Client: The target is a DUF2218 domain-containing protein from Sedimenticola thiotaurini. Its sequence is: MMTVTHIATGTGDIYLKKLCHYFARQVPATYSGTKARIEFPFAPCYIDIDQRQMKISIETDNQDALTEAENRLTEQLARLTQQDASTIRWVRSEPL

The starting design, an 89-residue minibinder, is: SPKLRMDENMSIDEMMETLEYIKNNPEIAKEEARKVYRFYRKVVEKMPGGKDIAFAFKLLDKNVDDPEKYKKKLEYFIKWLKKAKKFNQ

Modelled complex:
């Protein structure tokens, strides 16, 4: 199962670095170019950016782990973007 | 079991050794594994930044009766612990 959010932004490169630096104090987090990986103890998280958006995705076979990762990322995204958490939407999908 | 160690002063390394033992011995009763996860959860939640690790133990406890999810989650968490130790040095 996967969950994905897209944040419309022209400064995704700044947000990617700030997210990684924040989480790296507690968990393995690395980035290179336009991609990042943040490893929660319960699920991995992937960030991909381009000029218009930042895509954040989490893939695991456990719905509770997806929910916890979504909540953790939403909290930090709301702080970074100065948006209400309610404007950050996650879309869940199954492969097939 | 004397190999299912539960000590308030355990290090993360010692917890990881117990988790490896549980992974490699599927005959261990599920309730014995649950006792370990509940105990380790309480130990790590007192540590700085330990709430995420405590949640991982909660997920192991909740999924112990689902063999495929449990195996994958246990394997991911053990690998994560090995990587997190190297990151902290």
């Amino acid at each position: 199962m996967m969950t994905v959010t897209h944040i419309a932004t022209g400064t995704g490169d700044i947000y990617l670095k700030k997210l990684c630096h924040y989480f790296a104090r507690q968990v393995p987090a690395t980035y290179s170019g336009t991609k990042a990986r943040i490893e929660f103890p319960f699920a991995p998280c992937y960030i991909d950016i381009d000029q218009r958006q930042m895509k954040i995705s989490i893939e695991t076979d456990n719905q509770d782990a997806l929910t916890e990762a979504e909540n953790r990322l939403t909290e930090q995204l709301a702080r970074l973007t100065q948006q209400d958490a309610s404007t950050i939407r996650w879309v869940r999908s199954e492969p097939l | 079991s004397p190999k299912l160690r539960m000590d308030e002063n355990m290090s993360i390394d010692e917890m990881m050794e117990t988790l490896e033992y549980i992974k490699n011995n599927p005959e261990i009763a599920k309730e014995e594994a649950r006792k370990v996860y509940r105990f380790y959860r309480k130990v790590v939640e007192k540590m700085p930044g330990g709430k995420d690790i405590a949640f991982a133990f909660k997920l192991l406890d909740k999924n112990v009766d689902d063999p495929e999810k449990y195996k994958k989650k246990l394997e991911y968490f053990i690998k994560w612990l090995k990587k997190a130790k190297k990151f902290n040095q």

What is the site like?

Consultant: Target loops present the hydrophobic Val27, Pro28, Pro41 and Phe42, with charged residues such as Glu39, Asp64, Glu68 and Arg72 nearby. The binder meets them with helices 3 and 4. All structures and outcomes here are computed estimates, not measurements.

Client: How would binding shift if the binder took on p.Lys83Met?

Consultant: It is predicted to stay about the same, so the starting design remains the current lead. Binder Lys83, in helix 4, rests on target Pro28 and forms a salt bridge with Glu39, though near the like-charged Arg37. Methionine packs against Pro28 and Glu39, and new hydrogen bonds appear elsewhere. Losing an attraction and a repulsion together may roughly balance out.

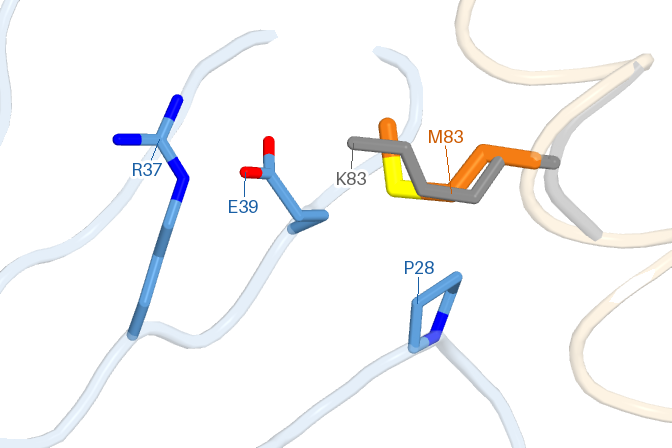
The p.Lys83Met mutation beside target Pro28, Arg37 and Glu39, with the old side chain gray, the new one orange and target residues blue. Dashes in these pictures mark polar contacts in a single prediction; the text follows the consensus of the predictions, so the two can differ.

Client: Describe the change in predicted affinity from p.Phe77Ala.

Consultant: Predicted affinity falls sharply. Binder Phe77, in helix 4, lies against target Pro41, and with alanine no reliable binding pose emerges. Aromatic rings stack well on proline, and a methyl group probably cannot fill that space.

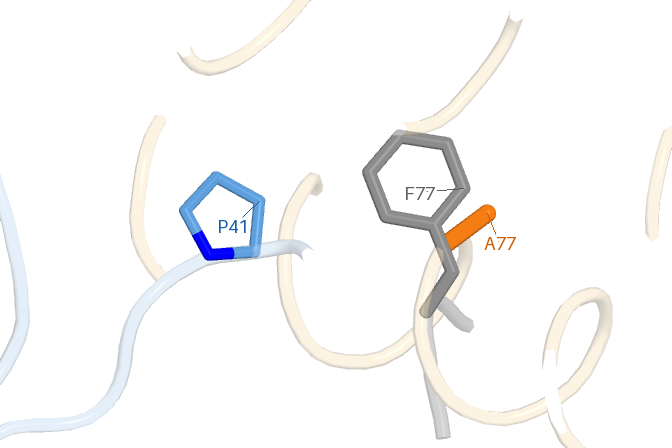
The p.Phe77Ala candidate laid onto the earlier pose, with target Pro41.

Client: Would p.Leu59Trp compromise the binder's hold?

Consultant: Yes, the predicted hold is far weaker. Binder Leu59, in helix 3, fits against target Phe42 and Ala65, while this candidate cannot be placed with confidence. Tryptophan is also hydrophobic, but may be too bulky here.

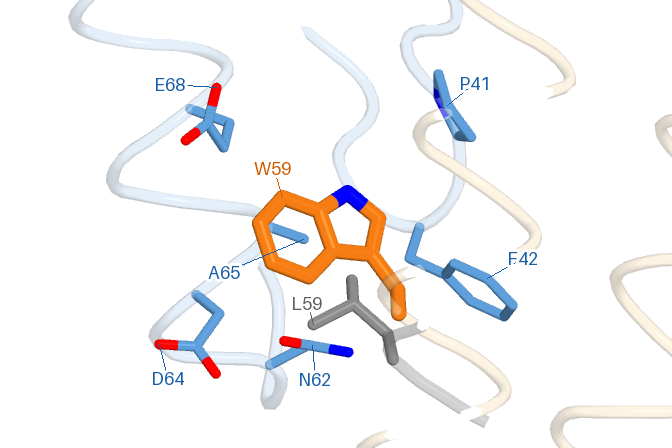
The p.Leu59Trp mutation with target Phe42, Asp64, Ala65 and their neighbours.

Client: Relative to the current lead, would p.Phe77Tyr be expected to raise or lower binding?

Consultant: Lower it, most likely by a lot. Tyrosine adds only a hydroxyl to the ring that meets target Pro41, yet the pose becomes uncertain. Burying that polar group may be costly. Together with the alanine result, this suggests a need for both size and nonpolar character.

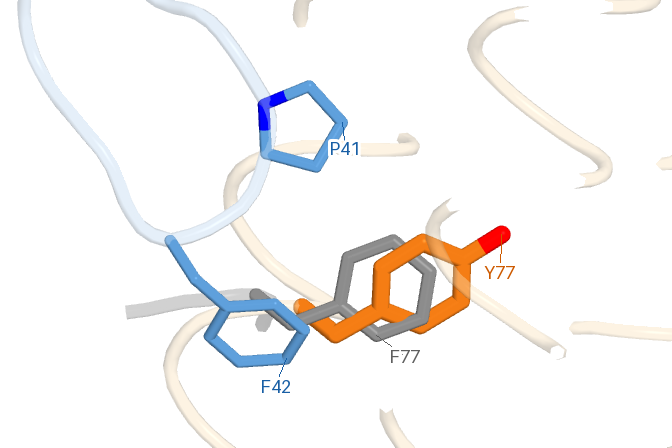
The p.Phe77Tyr mutation with target Pro41 and Phe42.

Client: Should p.Phe55Tyr be avoided?

Consultant: Yes, predicted binding drops steeply. Binder Phe55, in helix 3, sits against target Phe42 and Glu68, and tyrosine leaves no dependable pose. Its hydroxyl may lack room or a suitable partner.

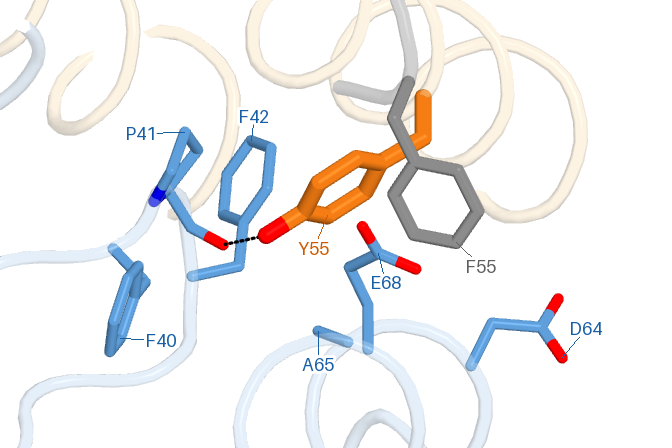
The p.Phe55Tyr mutation with target Phe42, Asp64, Ala65 and Glu68.

Client: Does p.Lys83His make the binder less effective?

Consultant: Yes, far less, by prediction. Histidine gives up the salt bridge to target Glu39 and hydrogen-bonds to the backbone of Ala24 and Val27. The pose shifts, and binder Tyr76 leaves target Ala43 and Pro44. Since methionine is tolerated, the trouble is probably the short, rigid ring more than the lost charge.

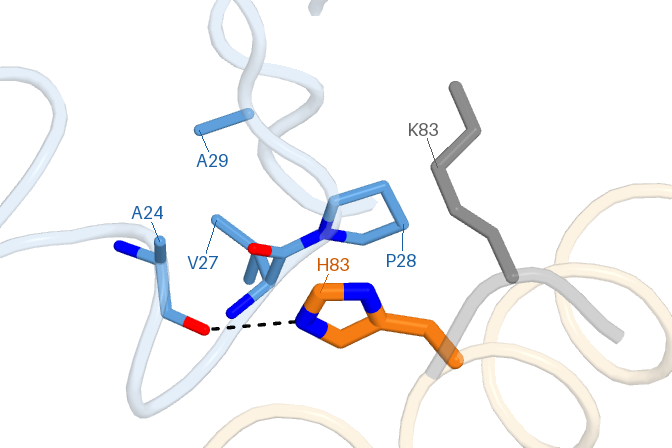
The p.Lys83His mutation, with the old binder laid onto the new pose, beside target Ala24, Val27 and Pro28.

Client: How would binding shift with p.Ala56Gly?

Consultant: It is expected to weaken. Binder Ala56, in helix 3, sets its methyl against target Pro41, whereas glycine only grazes Phe42. Binder Asp52 and Phe55 also lose their packing against that phenylalanine. Glycine may both leave a gap and loosen the helix.

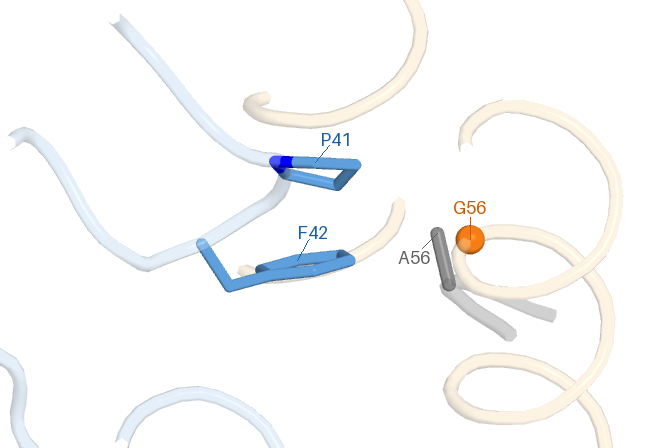
The p.Ala56Gly mutation with target Pro41 and Phe42.

Client: What happens to predicted affinity with p.Lys62His?

Consultant: It falls a long way. Binder Lys62, in helix 3, forms a salt bridge with target Asp64, and the candidate has no trustworthy pose. Histidine is shorter and mostly uncharged, so it probably cannot sustain that pairing.

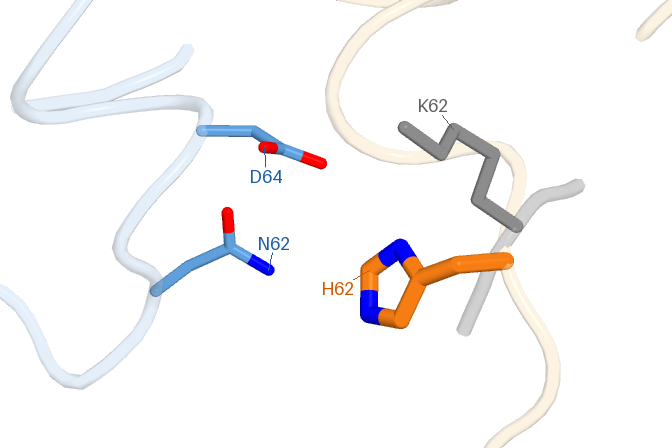
The p.Lys62His candidate laid onto the earlier pose, with target Asn62 and Asp64.

Client: Would p.Ile53Val, p.Leu59Phe and p.Lys69Arg together compromise the hold?

Consultant: Yes, severely, in the prediction, and the binder's placement becomes unclear. In the current lead, still the starting design, Ile53 in helix 3 only brushes target Pro41, and Lys69 in helix 4 only brushes target Asp61. Binder Leu59 is more engaged, against target Phe42 and Ala65. Crowding by a ring would fit the tryptophan result, but these mutations cannot be separated.

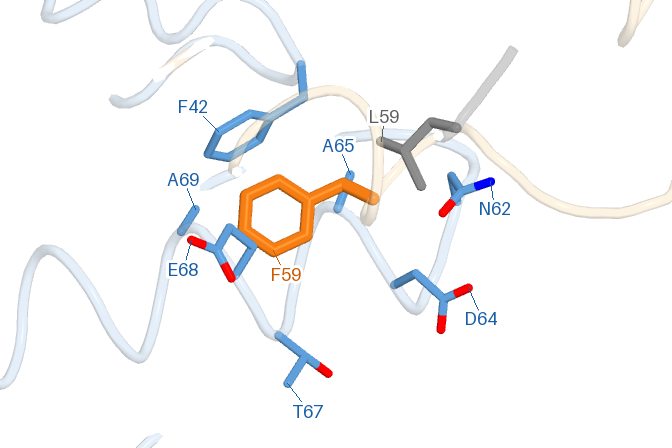
The p.Leu59Phe mutation laid onto the earlier pose, with target Phe42, Asp64 and Ala65.

Client: Would p.Lys51Glu be expected to raise or lower binding?

Consultant: Raise it, most likely, and this candidate becomes the current lead. Neither residue at this helix 3 position touches the target consistently, so direct contacts do not explain the gain. Elsewhere, binder Lys73 gains a hydrogen bond to the backbone of target Phe42, and binder Ala84 settles against target Pro28.

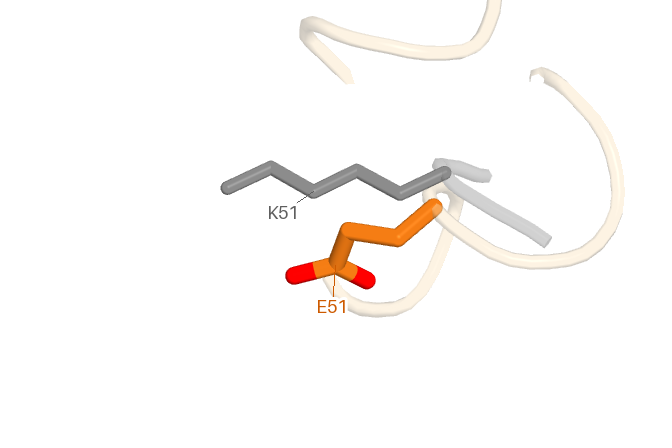
The p.Lys51Glu mutation, with no target residue close enough to draw.

Client: Should the combination of p.Ile12Leu, p.Lys23Arg and p.Tyr76Leu be avoided?

Consultant: No, it boosts predicted binding, and all three join Glu51 in the current lead. In binder helix 1, position 12 goes from no steady contact to grazing target Gln26, while position 23 stays out of contact. Binder Tyr76, in helix 4, hydrogen-bonds to the backbone of target Phe40 and covers Pro41 through Pro44, but leucine makes no lasting contact in this candidate.

Binder Asp52 and Leu59 lose some packing too. However, binder Glu51 now forms a salt bridge with target Arg72, and the backbone of binder Pro48 hydrogen-bonds to target Gln26. That rearrangement may outweigh the losses, though no single mutation can take the credit.

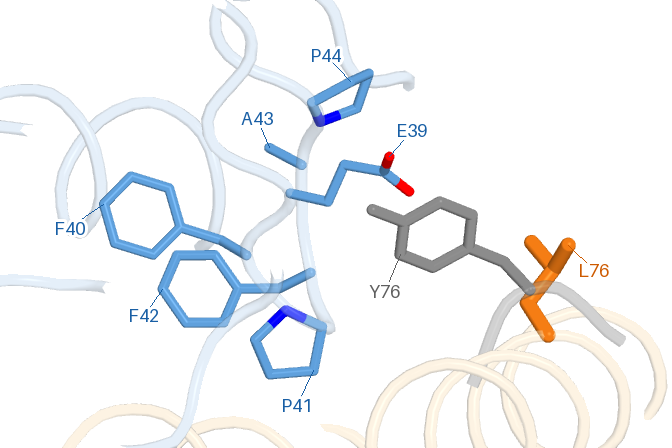
The p.Tyr76Leu mutation with target Glu39 through Pro44.

Client: Do p.Leu12Phe, p.Asp52Leu and p.Lys72Tyr make the binder less effective?

Consultant: Yes, predicted binding is weaker. Binder Asp52, in helix 3, pairs with target Arg72, and binder Lys72, in helix 4, with target Asp61. Both salt bridges disappear. The new Leu52 packs broadly, including against target Val27, Phe40 and Pro41, while binder Phe12 and Tyr72 find no steady partner. The extra packing may not repay the lost charge pairs, but any of the three could contribute.

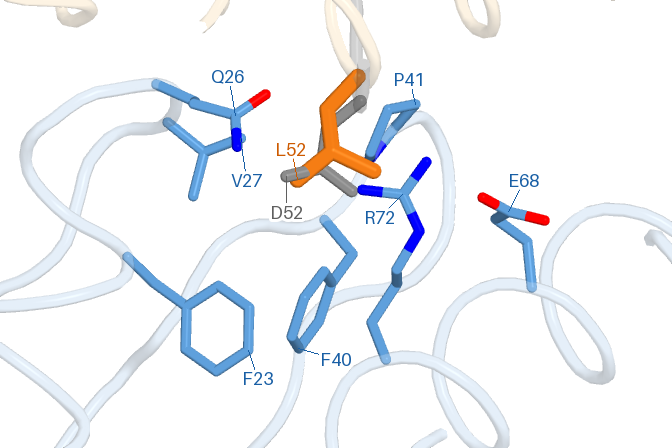
The p.Asp52Leu mutation with target Gln26, Val27, Phe40, Pro41 and Arg72.

Client: How would binding shift with p.Leu12His?

Consultant: It is predicted to weaken greatly. Binder Leu12 only skims target Gln26, and histidine loses that touch, which hardly explains so large a drop. A polar ring might disturb the binder's own packing around helix 1.

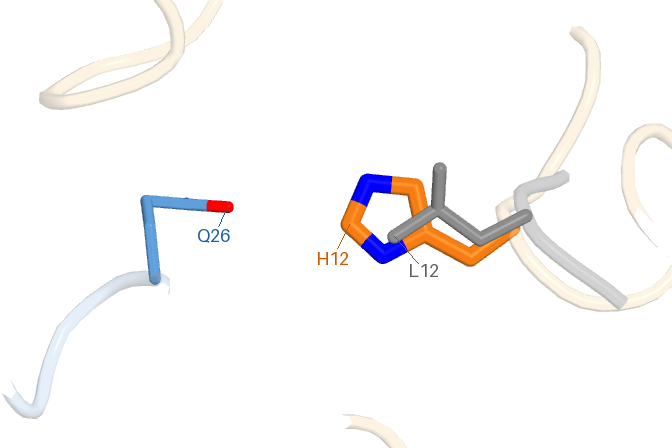
The p.Leu12His mutation with target Gln26.

Client: Describe the change in predicted affinity from p.Glu51Arg, p.Lys62Ala and p.Asn88Asp.

Consultant: Predicted affinity falls. Binder Arg51 forms salt bridges with target Glu68 and Glu75, but puts a positive charge beside target Arg72, the glutamate's former partner. Binder Ala62 loses the bridge to target Asp64, and loop position 88 loses its faint contact with target Ala24 through Gln26. The loss at 62 echoes the histidine result there, although this candidate does not isolate it.

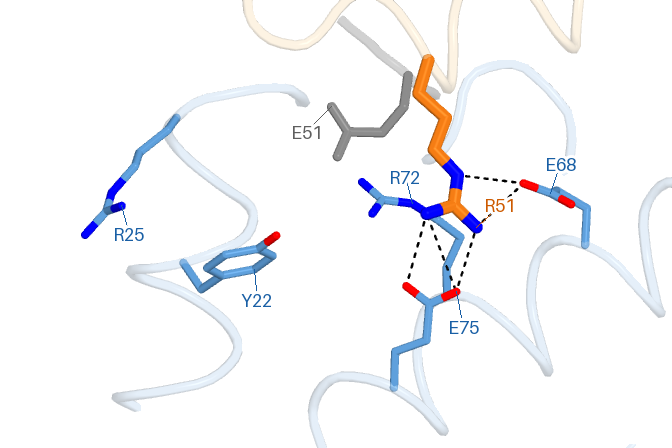
The p.Glu51Arg mutation with target Glu68, Arg72 and Glu75.

Client: Would p.Pro48Asp, p.Phe55Lys and p.Asn88Gln compromise the hold?

Consultant: Yes, the modelled hold is much weaker. Binder loop position 48 loses its backbone hydrogen bond to target Gln26. Binder Phe55, by now lying across target Asp64, Ala65 and Glu68, becomes a lysine that pairs with Glu68 but sits near the like-charged Arg72. Binder Gln88 remains peripheral, just reaching target Arg25. Losing proline's rigidity, the ring's broad surface or both may be responsible.

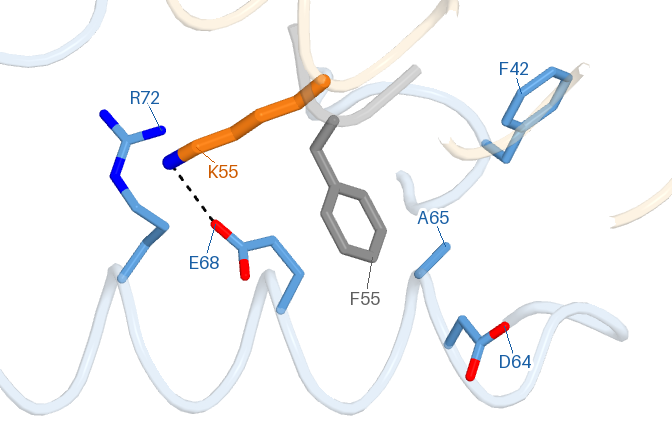
The p.Phe55Lys mutation with target Asp64, Ala65, Glu68 and Arg72.

Client: Relative to the current lead, would p.Lys73Leu be expected to raise or lower binding?

Consultant: Raise it, most likely, and the mutation is kept. Binder Lys73, in helix 4, leans on target Asn62 in the current lead. Leucine instead meets target Phe42, which binder Ala56 now also contacts. A nonpolar side chain plausibly helps enclose that aromatic ring.

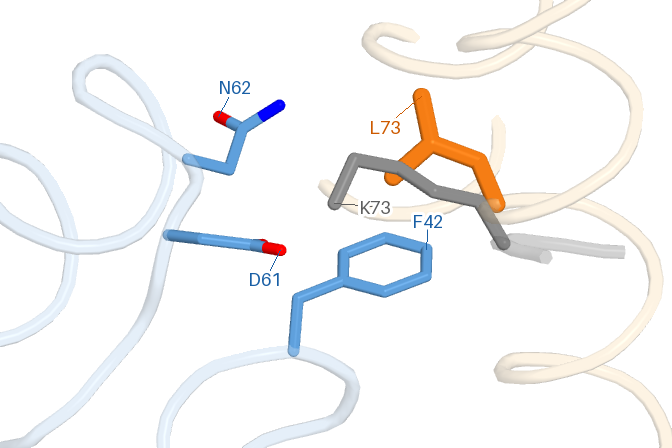
The p.Lys73Leu mutation with target Phe42, Asp61 and Asn62.

Client: Which design is best overall?

Consultant: The one carrying p.Ile12Leu, p.Lys23Arg, p.Lys51Glu, p.Lys73Leu and p.Tyr76Leu. It is predicted to bind far better than the start, with a confidently modelled interface. Its sequence is: SPKLRMDENMSLDEMMETLEYIRNNPEIAKEEARKVYRFYRKVVEKMPGGEDIAFAFKLLDKNVDDPEKYKKLLELFIKWLKKAKKFNQ

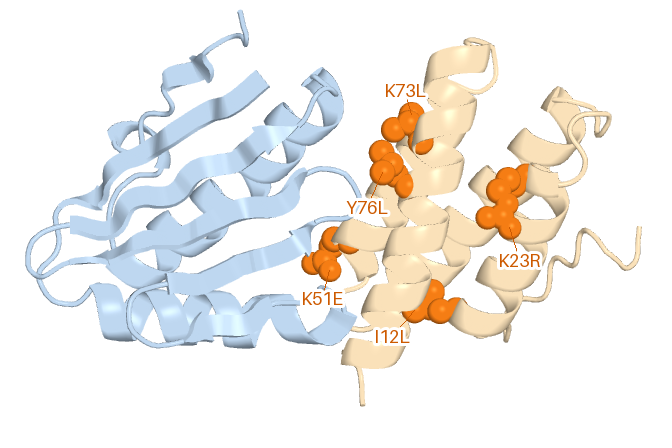
The whole final complex, target pale blue and binder pale orange, with side chains that differ from the start as orange spheres.

Client: What does this target want from a binder?

Consultant: The predictions favor a snug nonpolar surround for target Phe42, supplied by binder Ala56, Leu59, Leu73, Leu76 and Phe77, with Phe55 against the neighbouring target helix. Binder Trp80, Ala84 and Phe87 cover the region around target Pro28, though no candidate varies them.

Around that core, they favor complementary charges: binder Lys62 for target Asp64, binder Lys72 for target Asp61, and binder Asp52 for target Arg72, with Glu51 packed alongside. The evidence for binder Asp52 and Lys72 comes from a combined change. Binder position 83 appears to need a long, flexible side chain, charged or not.

They argue against tyrosine at binder positions 55 and 77, shrinking 56 or 77, aromatic bulk at 59, and histidine at 12, 62 or 83.